Biochemist: The target is a bacterial DUF6922 domain-containing protein: MTATLLPESLKKYFWDCDFDHLSMNNYAFFICERILNYGDMPSLQWLFSQVDKTFLIEVIDNSKNLNDKTRNYWNLILYEP

The starting antibody Fv is: VH: EVQLQQSGPELVKPGASVKMSCKASGYNFLTFGMHWVKQKPGQGLEWIGYIIPLNGSTKYNEKFKGKATLTSDKSSSTAYMELSSLTSEDSAVYYCARLSDDDYWGQGTLVTVSA VL: DIVMTQSPATLSVTPGDRVSLSCRASQSVNRHLHWYRQKSHESPRLLIKYATTLQSGIPSRFSGSGSGSDFTLSINSVEPEDVGVYYCQNDLRTPWTFGSGTKLEIK

Structure prediction before any mutation:
């Protein structure tokens, strides 16, 4: 299993932790939460290449770190037109 | 290249249990759901459930709760399904699959329950 | 559970025919409806995702239409290699469900 390094363009979203130690192998849930909350379209496109709908639903349903606006938005996109 | 390689066929007796495997390669095993699907001979497809290997989270079709148990091993990139208390109704081909914008299926594991 | 009802159960056609396969959901699935084909002794293969989007590598004679609860898969000129069983599948809500299938045969 090969660790997935984060593109440097994402560093701005991880102001409160050690960006160089983040990987999709260890922190995928946290990384997903942060990008769903704050990411721009290129960052979201990268995220969607790294995870699937099943993983996204799990994050949206179970995360305690998504703000209400983010949770409502992604529920609409994933569950409703 | 994404590949899902399933374990070989099983011939088992009623009342026993069987555990089959699905080894994944070519993608990040942890962040894609692994789904399991049942197909009885000459019949349609039935969704069993999924596992998220990163944290072991599972979701089951209610019909299969108590029958199927989904687990995974991060270090070997392998998902497992165990079927318990086997009956003739459990004789089927069982697929593992990534079911997303692009689909990938294992080749299937045939389980035959015979007295 | 969302029940996916497919019709007809079996469709026998001549090469070159235009055919339509129906899938009806018991509740709206919006566009979260996918079509698979399973050839004999093979795993299923995705043909059309999100009701209308043709998968890469699938011939352009295949198309999908519909939204909500009524969906159609069309083949505008059937070829012998199109034989198999076609399933629709919902992934809007768990449990994810497949239709009972339409078997396509060549006369």
């Amino acid at each position: 299993m090969t660790a997935t390094l984060l593109p440097e363009s994402l560093k701005k979203y991880f102001w409160d932790c050690d960006f160089d130690h983040l990987s999709m192998n260890n922190y995928a849930f946290f990384i997903c939460e942060r990008i769903l909350n704050y990411g721009d379209m290129p960052s979201l496109q990268w995220l969607f290449s790294q995870v699937d709908k099943t993983f996204l639903i799990e994050v949206i349903d179970n995360s305690k770190n998504l703000n209400d606006k983010t949770r409502n938005y992604w529920n609409l996109i994933l569950y409703e037109p | 290249e994404v590949q899902l390689q399933q374990s070989g066929p099983e011939l088992v007796k009623p009342g026993a249990s069987v555990k089959m495997s699905c080894k994944a390669s070519g993608y990040n095993f942890l962040t894609f759901g692994m789904h399991w699907v049942k197909q009885k001979p000459g019949q349609g497809l039935e969704w069993i459930g999924y596992i998220i290997p990163l944290n072991g989270s599972t979701k089951y079709n209610e019909k299969f709760k108590g029958k199927a148990t989904l687990t995974s091993d991060k270090s070997s990139s392998t998902a497992y399904m165990e079927l318990s208390s086997l009956t003739s109704e459990d004789s089927a081909v069982y697929y593992c699959a990534r079911l997303s914008d692009d689909d990938y299926w294992g080749q299937g594991t045939l389980v035959t329950v015979s007295a | 559970d969302i029940v996916m009802t497919q019709s007809p159960a079996t469709l026998s056609v001549t090469p070159g025919d235009r055919v339509s396969l129906s899938c009806r959901a018991s509740q709206s699935v919006n566009r979260h409806l996918h079509w698979y084909r399973q050839k004999s002794h093979e795993s299923p293969r995705l043909l059309i995702k999100y009701a209308t989007t043709l998968q890469s590598g699938i011939p352009s004679r295949f198309s999908g239409s519909g939204s909500g609860s009524d969906f159609t898969l069309s083949i505008n000129s059937v070829e012998p290699e199109d034989v198999g069983v076609y399933y629709c599948q919902n992934d809007l809500r768990t449990p994810w469900t497949f239709g009972s299938g339409t078997k396509l045969e060549i006369k």

Structural biologist: Every structure and binding effect here is predicted by computation, not measured.

Biochemist: Numbering each chain sequentially, with H: for heavy, L: for light and target residues unprefixed, what do H:G33H and H:S57L do?

Structural biologist: Predicted affinity is much lower. Originally, the H:G33 backbone hydrogen-bonds to D52, and H:S57 to E58. The mutant has no reliable pose. Histidine may crowd that backbone contact, and leucine's side chain cannot hydrogen-bond. The starting design remains our template.

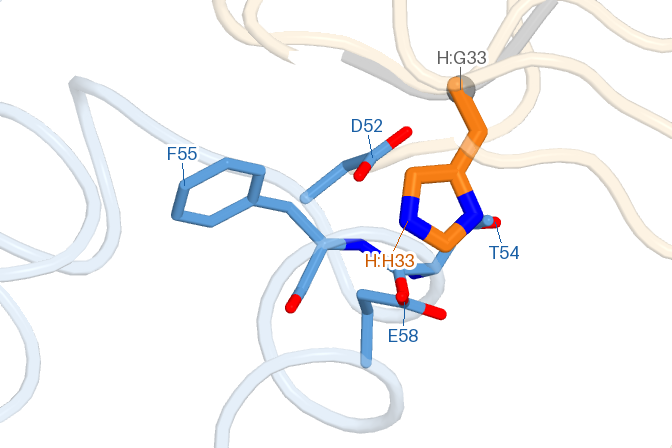
H:G33H overlaid on the earlier pose near D52, T54 and F55, with the old side chain gray, the new orange and target residues blue. Throughout, dashed lines are the polar contacts of just the one model drawn; the text goes by what most predictions agree on, which may be fewer bonds.

Biochemist: What about H:L54Y with L:H32N?

Structural biologist: Predicted affinity is much higher, and this becomes the template. In CDR-H2, leucine touches only F55. Tyrosine packs against N26, A28, F29 and F55 and hydrogen-bonds to the N26 and A28 backbone. L:N32 keeps histidine's bond to K53 and adds one to the Y79 backbone. Tyrosine's reach and hydroxyl probably help, but either swap could contribute.

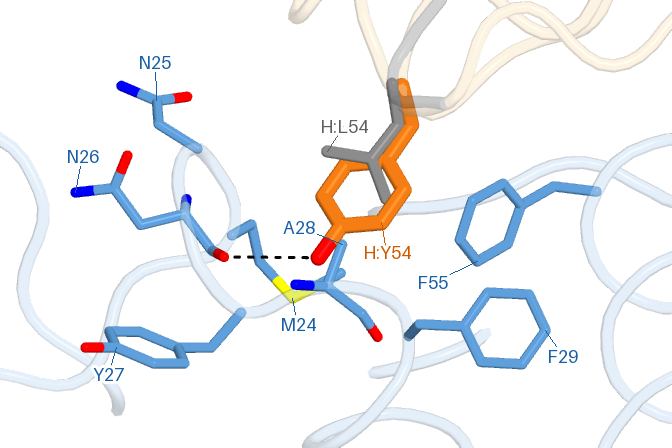
H:L54Y beside N26, A28, F29 and F55.

Biochemist: And H:N28A with H:Y54W?

Structural biologist: The mutant's predicted affinity is far lower. Alanine gives up the H:N28 hydrogen bond to N25 and only grazes Q50. Tryptophan still meets A28, F29 and F55, but loses the backbone bonds, and the pose shifts. A bigger ring apparently cannot offset these polar losses.

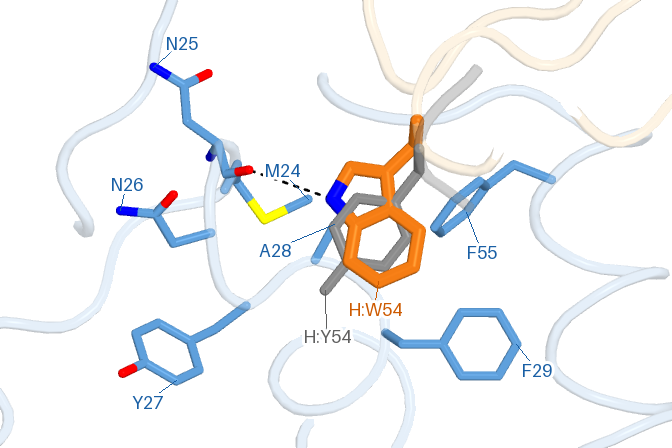
H:Y54W beside N26, A28, F29 and F55.

Biochemist: How do H:F32N and H:H35N fare?

Structural biologist: Predicted affinity is about unchanged, so the template stays. H:F32 in CDR-H1 lies against Q50, V51 and D52, while asparagine reaches only D52. H:N35 loses histidine's bond to T54, and the bonds to N25 and Y79 disappear too. The contacts don't explain why this costs so little.

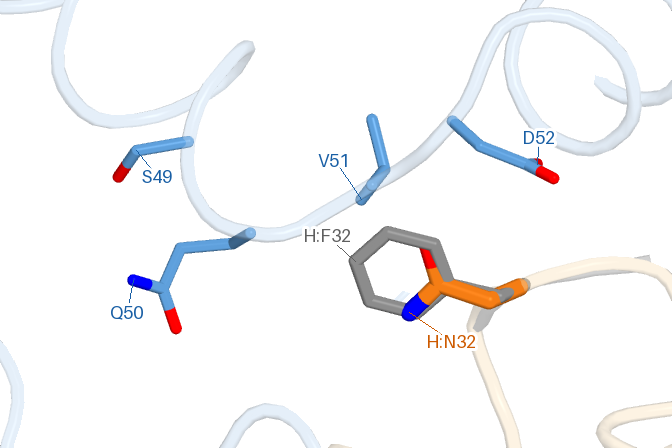
H:F32N near Q50, V51 and D52.

Biochemist: Take H:G33V with L:L92V.

Structural biologist: These give lower predicted affinity. H:V33 keeps the backbone bond to D52 and presses against D52 and T54, but H:I52 loses T54. The shorter L:V92 no longer reaches Y79, and L:N32 loses both hydrogen bonds. Valine seems to fit at H:33, possibly at its neighbors' expense.

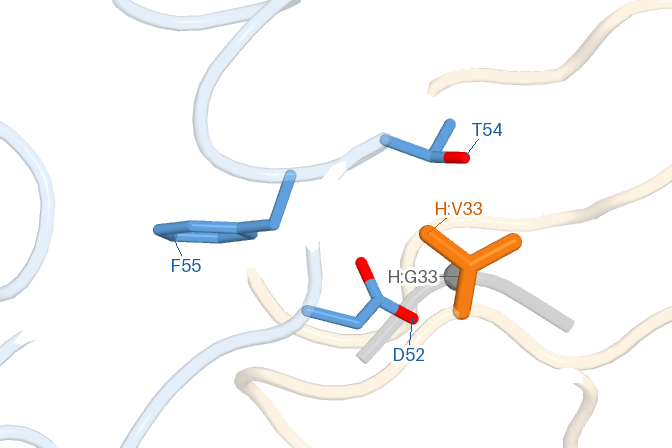
H:G33V beside D52, T54 and F55.

Biochemist: What happens with H:L30F and H:Y54L?

Structural biologist: Predicted affinity is far lower, and no dependable pose emerges. In the template, H:L30 rests against N25. Restoring leucine at H:54 removes tyrosine's ring and hydroxyl, but the starting design docks with that leucine, so the bulkier H:F30 may share the blame.

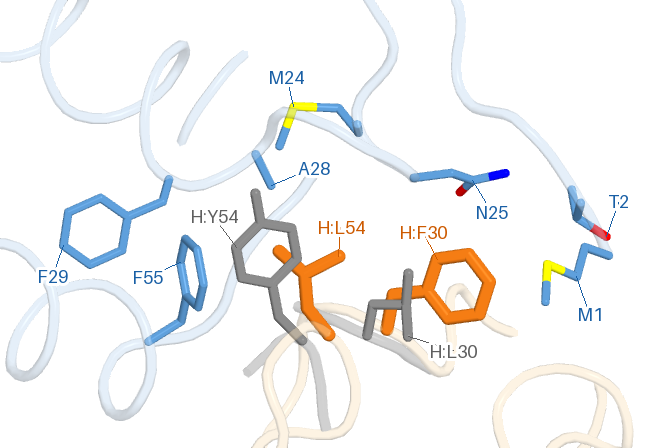
H:Y54L and H:L30F with N25, A28, F29 and F55.

Biochemist: And H:Y54H with L:Y50L?

Structural biologist: The prediction is lower affinity. The antibody docks differently: H:H54 meets Y79 instead of tyrosine's site around A28, and L:50 trades P81 for N65. Histidine may be too short to reproduce tyrosine's backbone bonds.

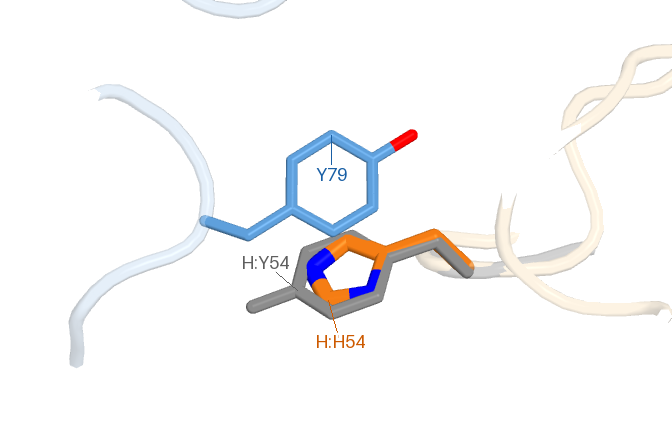
H:Y54H near Y79, with the old binder overlaid on the new pose.

Biochemist: What about H:Y50A and H:Y54G?

Structural biologist: Predicted affinity comes out lower. H:Y50 packs against T54 and E58 and hydrogen-bonds to E58, whereas alanine makes no lasting contact. H:G54 merely brushes D18 in a different pose. Removing both rings probably leaves CDR-H2 little to hold its site with.

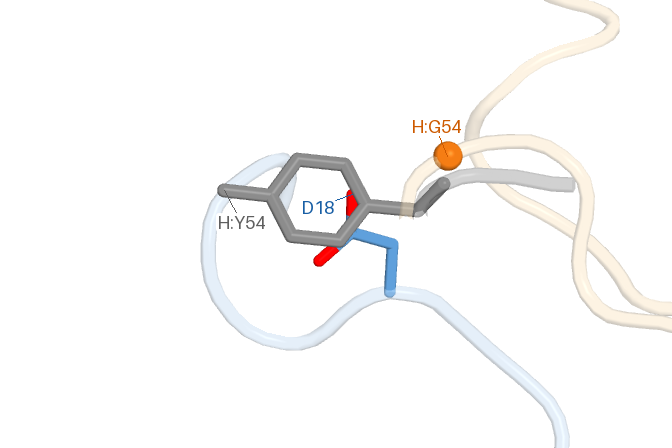
H:Y54G near D18, with the old binder overlaid on the new pose.

Biochemist: How about H:L30D with H:S57H?

Structural biologist: That mutant has much lower predicted affinity. H:H57 keeps serine's bond to E58 and adds packing, but H:D30 loses leucine's contact with N25. The pose shifts, breaking the H:N28 bond to N25 and the L:N32 bond to K53. A charge may be unwelcome at H:30, though histidine could also cause the shift.

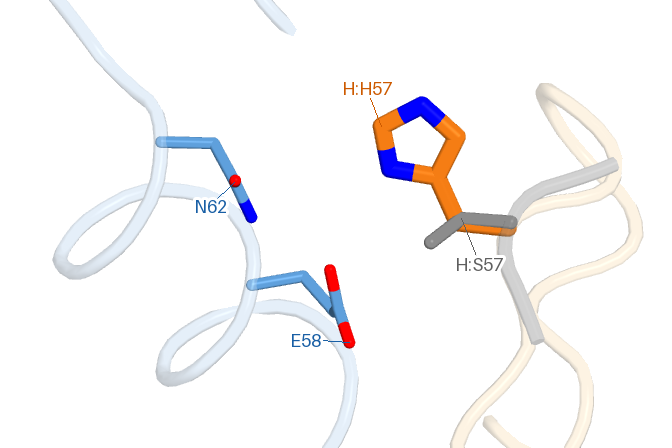
H:S57H near E58 and N62.

Biochemist: And H:T31H with L:T52S?

Structural biologist: Affinity is predicted to be far lower. H:T31 hydrogen-bonds to the backbones of Q50 and D52 and nestles against V51 and F55. Histidine ends up at Y79 in another pose. Neither residue at L:52 steadily touches the target, so I suspect the loss of compact threonine.

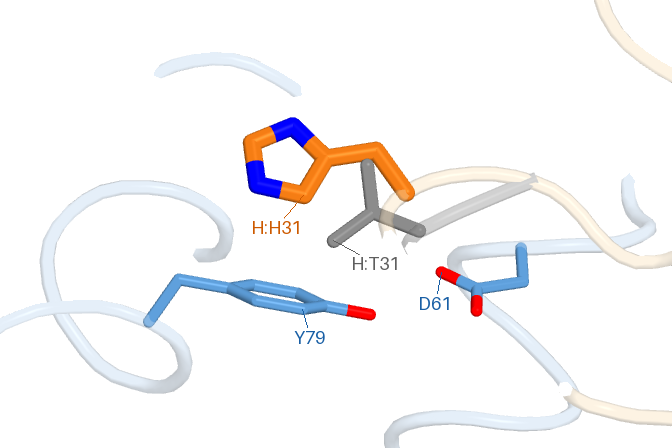
H:T31H near D61 and Y79, with the old binder overlaid on the new pose.

Biochemist: What do H:G33K and H:Y50M give?

Structural biologist: Much lower predicted affinity, with no trustworthy pose. Lysine might seem a partner for D52, but glycine binds that residue through its backbone, perhaps leaving little room for a long side chain. Methionine also lacks a hydroxyl to offer E58.

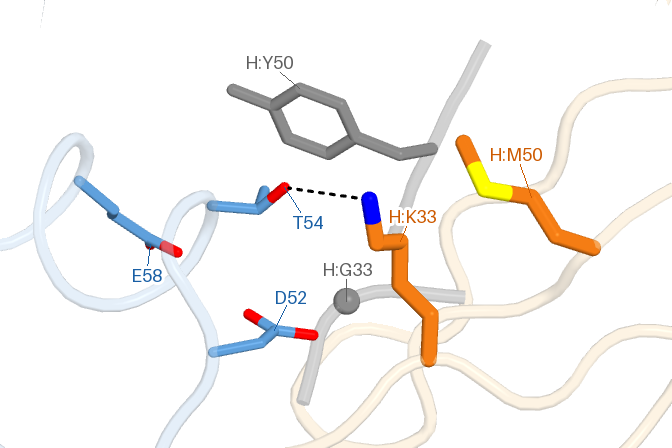
H:G33K and H:Y50M with D52, T54 and E58.

Biochemist: And H:F32Y with H:Y50S?

Structural biologist: Predicted affinity is again far lower, and the docking is uncertain. An added hydroxyl may not fit where H:F32 meets Q50, V51 and D52, while serine is probably too short to cover T54 and E58 as H:Y50 does.

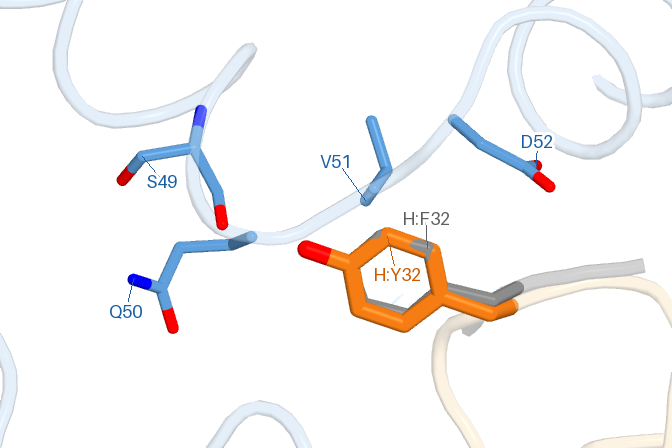
H:F32Y overlaid on the earlier pose near Q50, V51 and D52.

Biochemist: What about H:F29T with H:N55F?

Structural biologist: Predicted affinity is higher, making this the template. H:29 has no stable target contact either way. H:N55 only skims the target's F29, whereas phenylalanine packs against F29, F55 and E58. Covering that aromatic patch plausibly outweighs the loss of the H:I52 and H:S57 contacts with E58, although the swap isn't tested alone.

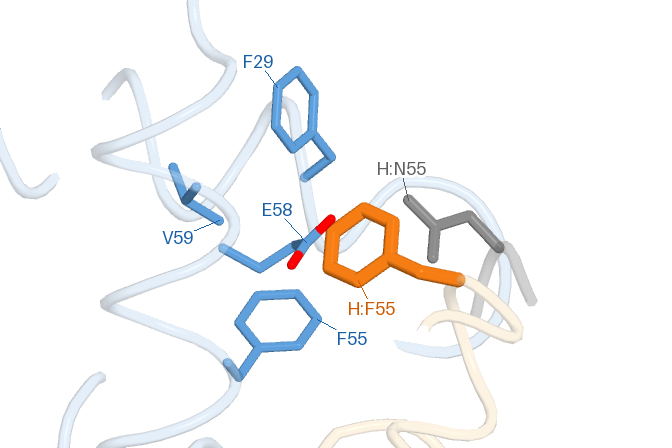
H:N55F beside the target's F29, F55, E58 and V59.

Biochemist: How do H:T31K and L:R93Y compare with that template?

Structural biologist: Their predicted affinity is much lower. Lysine keeps V51, F55 and the D52 bond, but exchanges the Q50 backbone bond for one to M24. L:Y93 reaches Y79, where arginine makes no steady contact. However, H:L30 loses N25, and H:Y54 loses packing against N26 and F29. The long lysine may unsettle its neighbors.

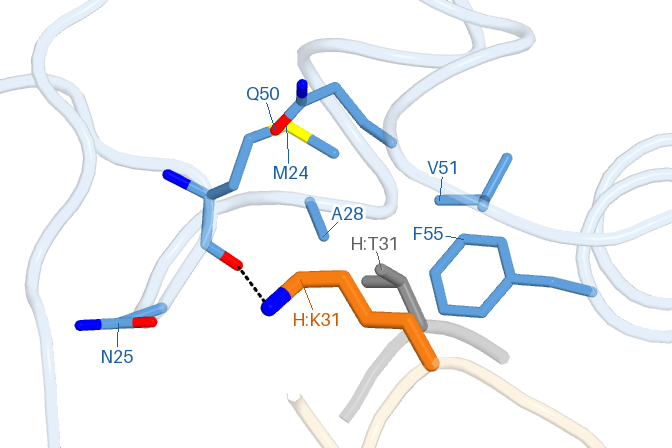
H:T31K among M24, Q50, V51 and F55.

Biochemist: And H:F32S with H:Y54F?

Structural biologist: Predicted affinity is far lower. H:F54 still packs against N26, A28 and F55, but loses F29 and both backbone bonds. H:S32 retains only D52, and bonds to N25 and K53 vanish, despite some gains at E58. Asparagine at H:32 loses the same packing at little apparent cost, so I suspect the missing tyrosine hydroxyl.

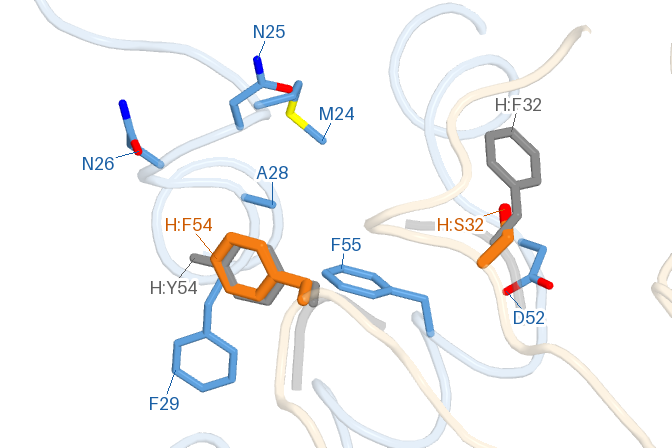
H:Y54F and H:F32S with N26, A28, F29, D52 and F55.

Biochemist: What happens with H:F32D and H:Y50F?

Structural biologist: Predicted affinity is much lower, without a credible pose. Aspartate would put a negative charge beside D52, where H:F32 packs, so repulsion is plausible. H:F50 keeps the ring that meets T54 and looks the milder change.

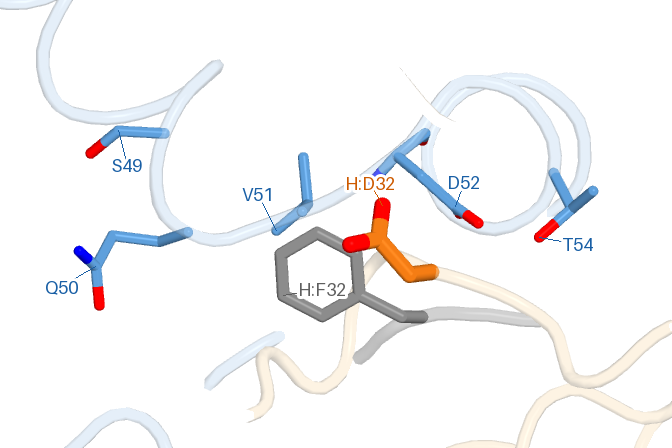
H:F32D overlaid on the earlier pose near Q50, V51 and D52.

Biochemist: And H:I52P with L:R93P?

Structural biologist: This mutant is lower in predicted affinity. H:P52 keeps isoleucine's T54 contact but trades F55 for E58, while L:93 stays off the target. H:P53 gains packing against T54 and F55, yet H:Y54 loses both backbone bonds. Proline may reshape CDR-H2 and displace the tyrosine.

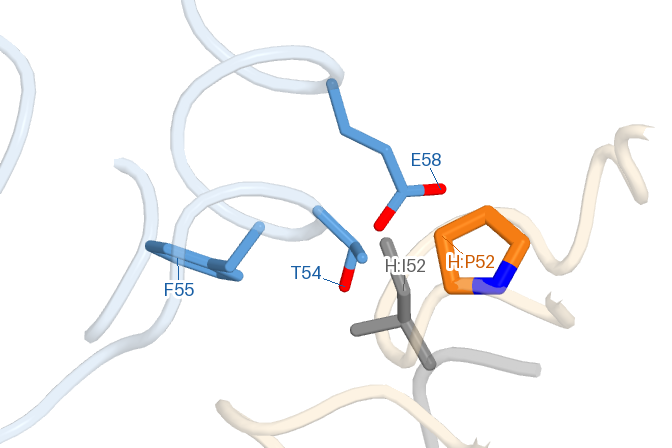
H:I52P beside T54, F55 and E58.

Biochemist: Which design is best overall?

Structural biologist: The template carrying H:L54Y, L:H32N, H:F29T and H:N55F. It has a confidently modelled interface and much higher predicted affinity than the start: VH: EVQLQQSGPELVKPGASVKMSCKASGYNTLTFGMHWVKQKPGQGLEWIGYIIPYFGSTKYNEKFKGKATLTSDKSSSTAYMELSSLTSEDSAVYYCARLSDDDYWGQGTLVTVSA VL: DIVMTQSPATLSVTPGDRVSLSCRASQSVNRNLHWYRQKSHESPRLLIKYATTLQSGIPSRFSGSGSGSDFTLSINSVEPEDVGVYYCQNDLRTPWTFGSGTKLEIK

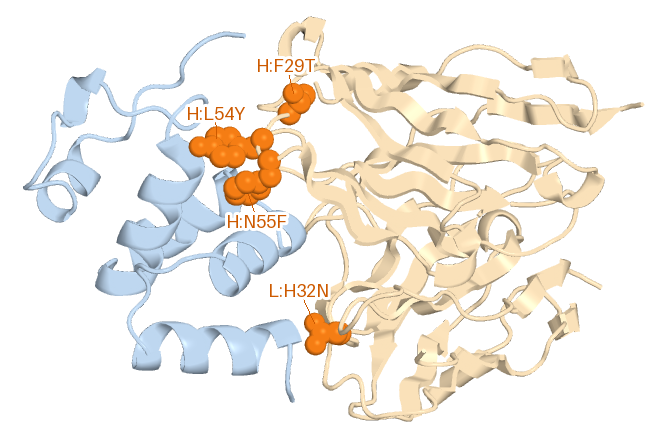
The final complex, with the target pale blue, the binder pale orange and side chains differing from the start as orange spheres.

Biochemist: So what does this target want from a binder?

Structural biologist: The predictions favor aromatic rings against the target's F29 and F55: tyrosine at H:54, which also bonds to the N26 and A28 backbone, and phenylalanine at H:55. They favor compact H:T31 and H:G33 along the target backbone from Q50 to T54, an uncharged H:32, and H:N28 and H:L30 against N25. H:Y50, H:I52 and L:W96 cover T54, while L:N32 hydrogen-bonds to K53 and L:D91 forms a salt bridge with it.

They argue against replacing H:Y54, adding bulk at H:31 or H:33, placing acids at H:30 or H:32, and putting proline at H:52. Because the swaps come in pairs, each of these preferences remains an inference.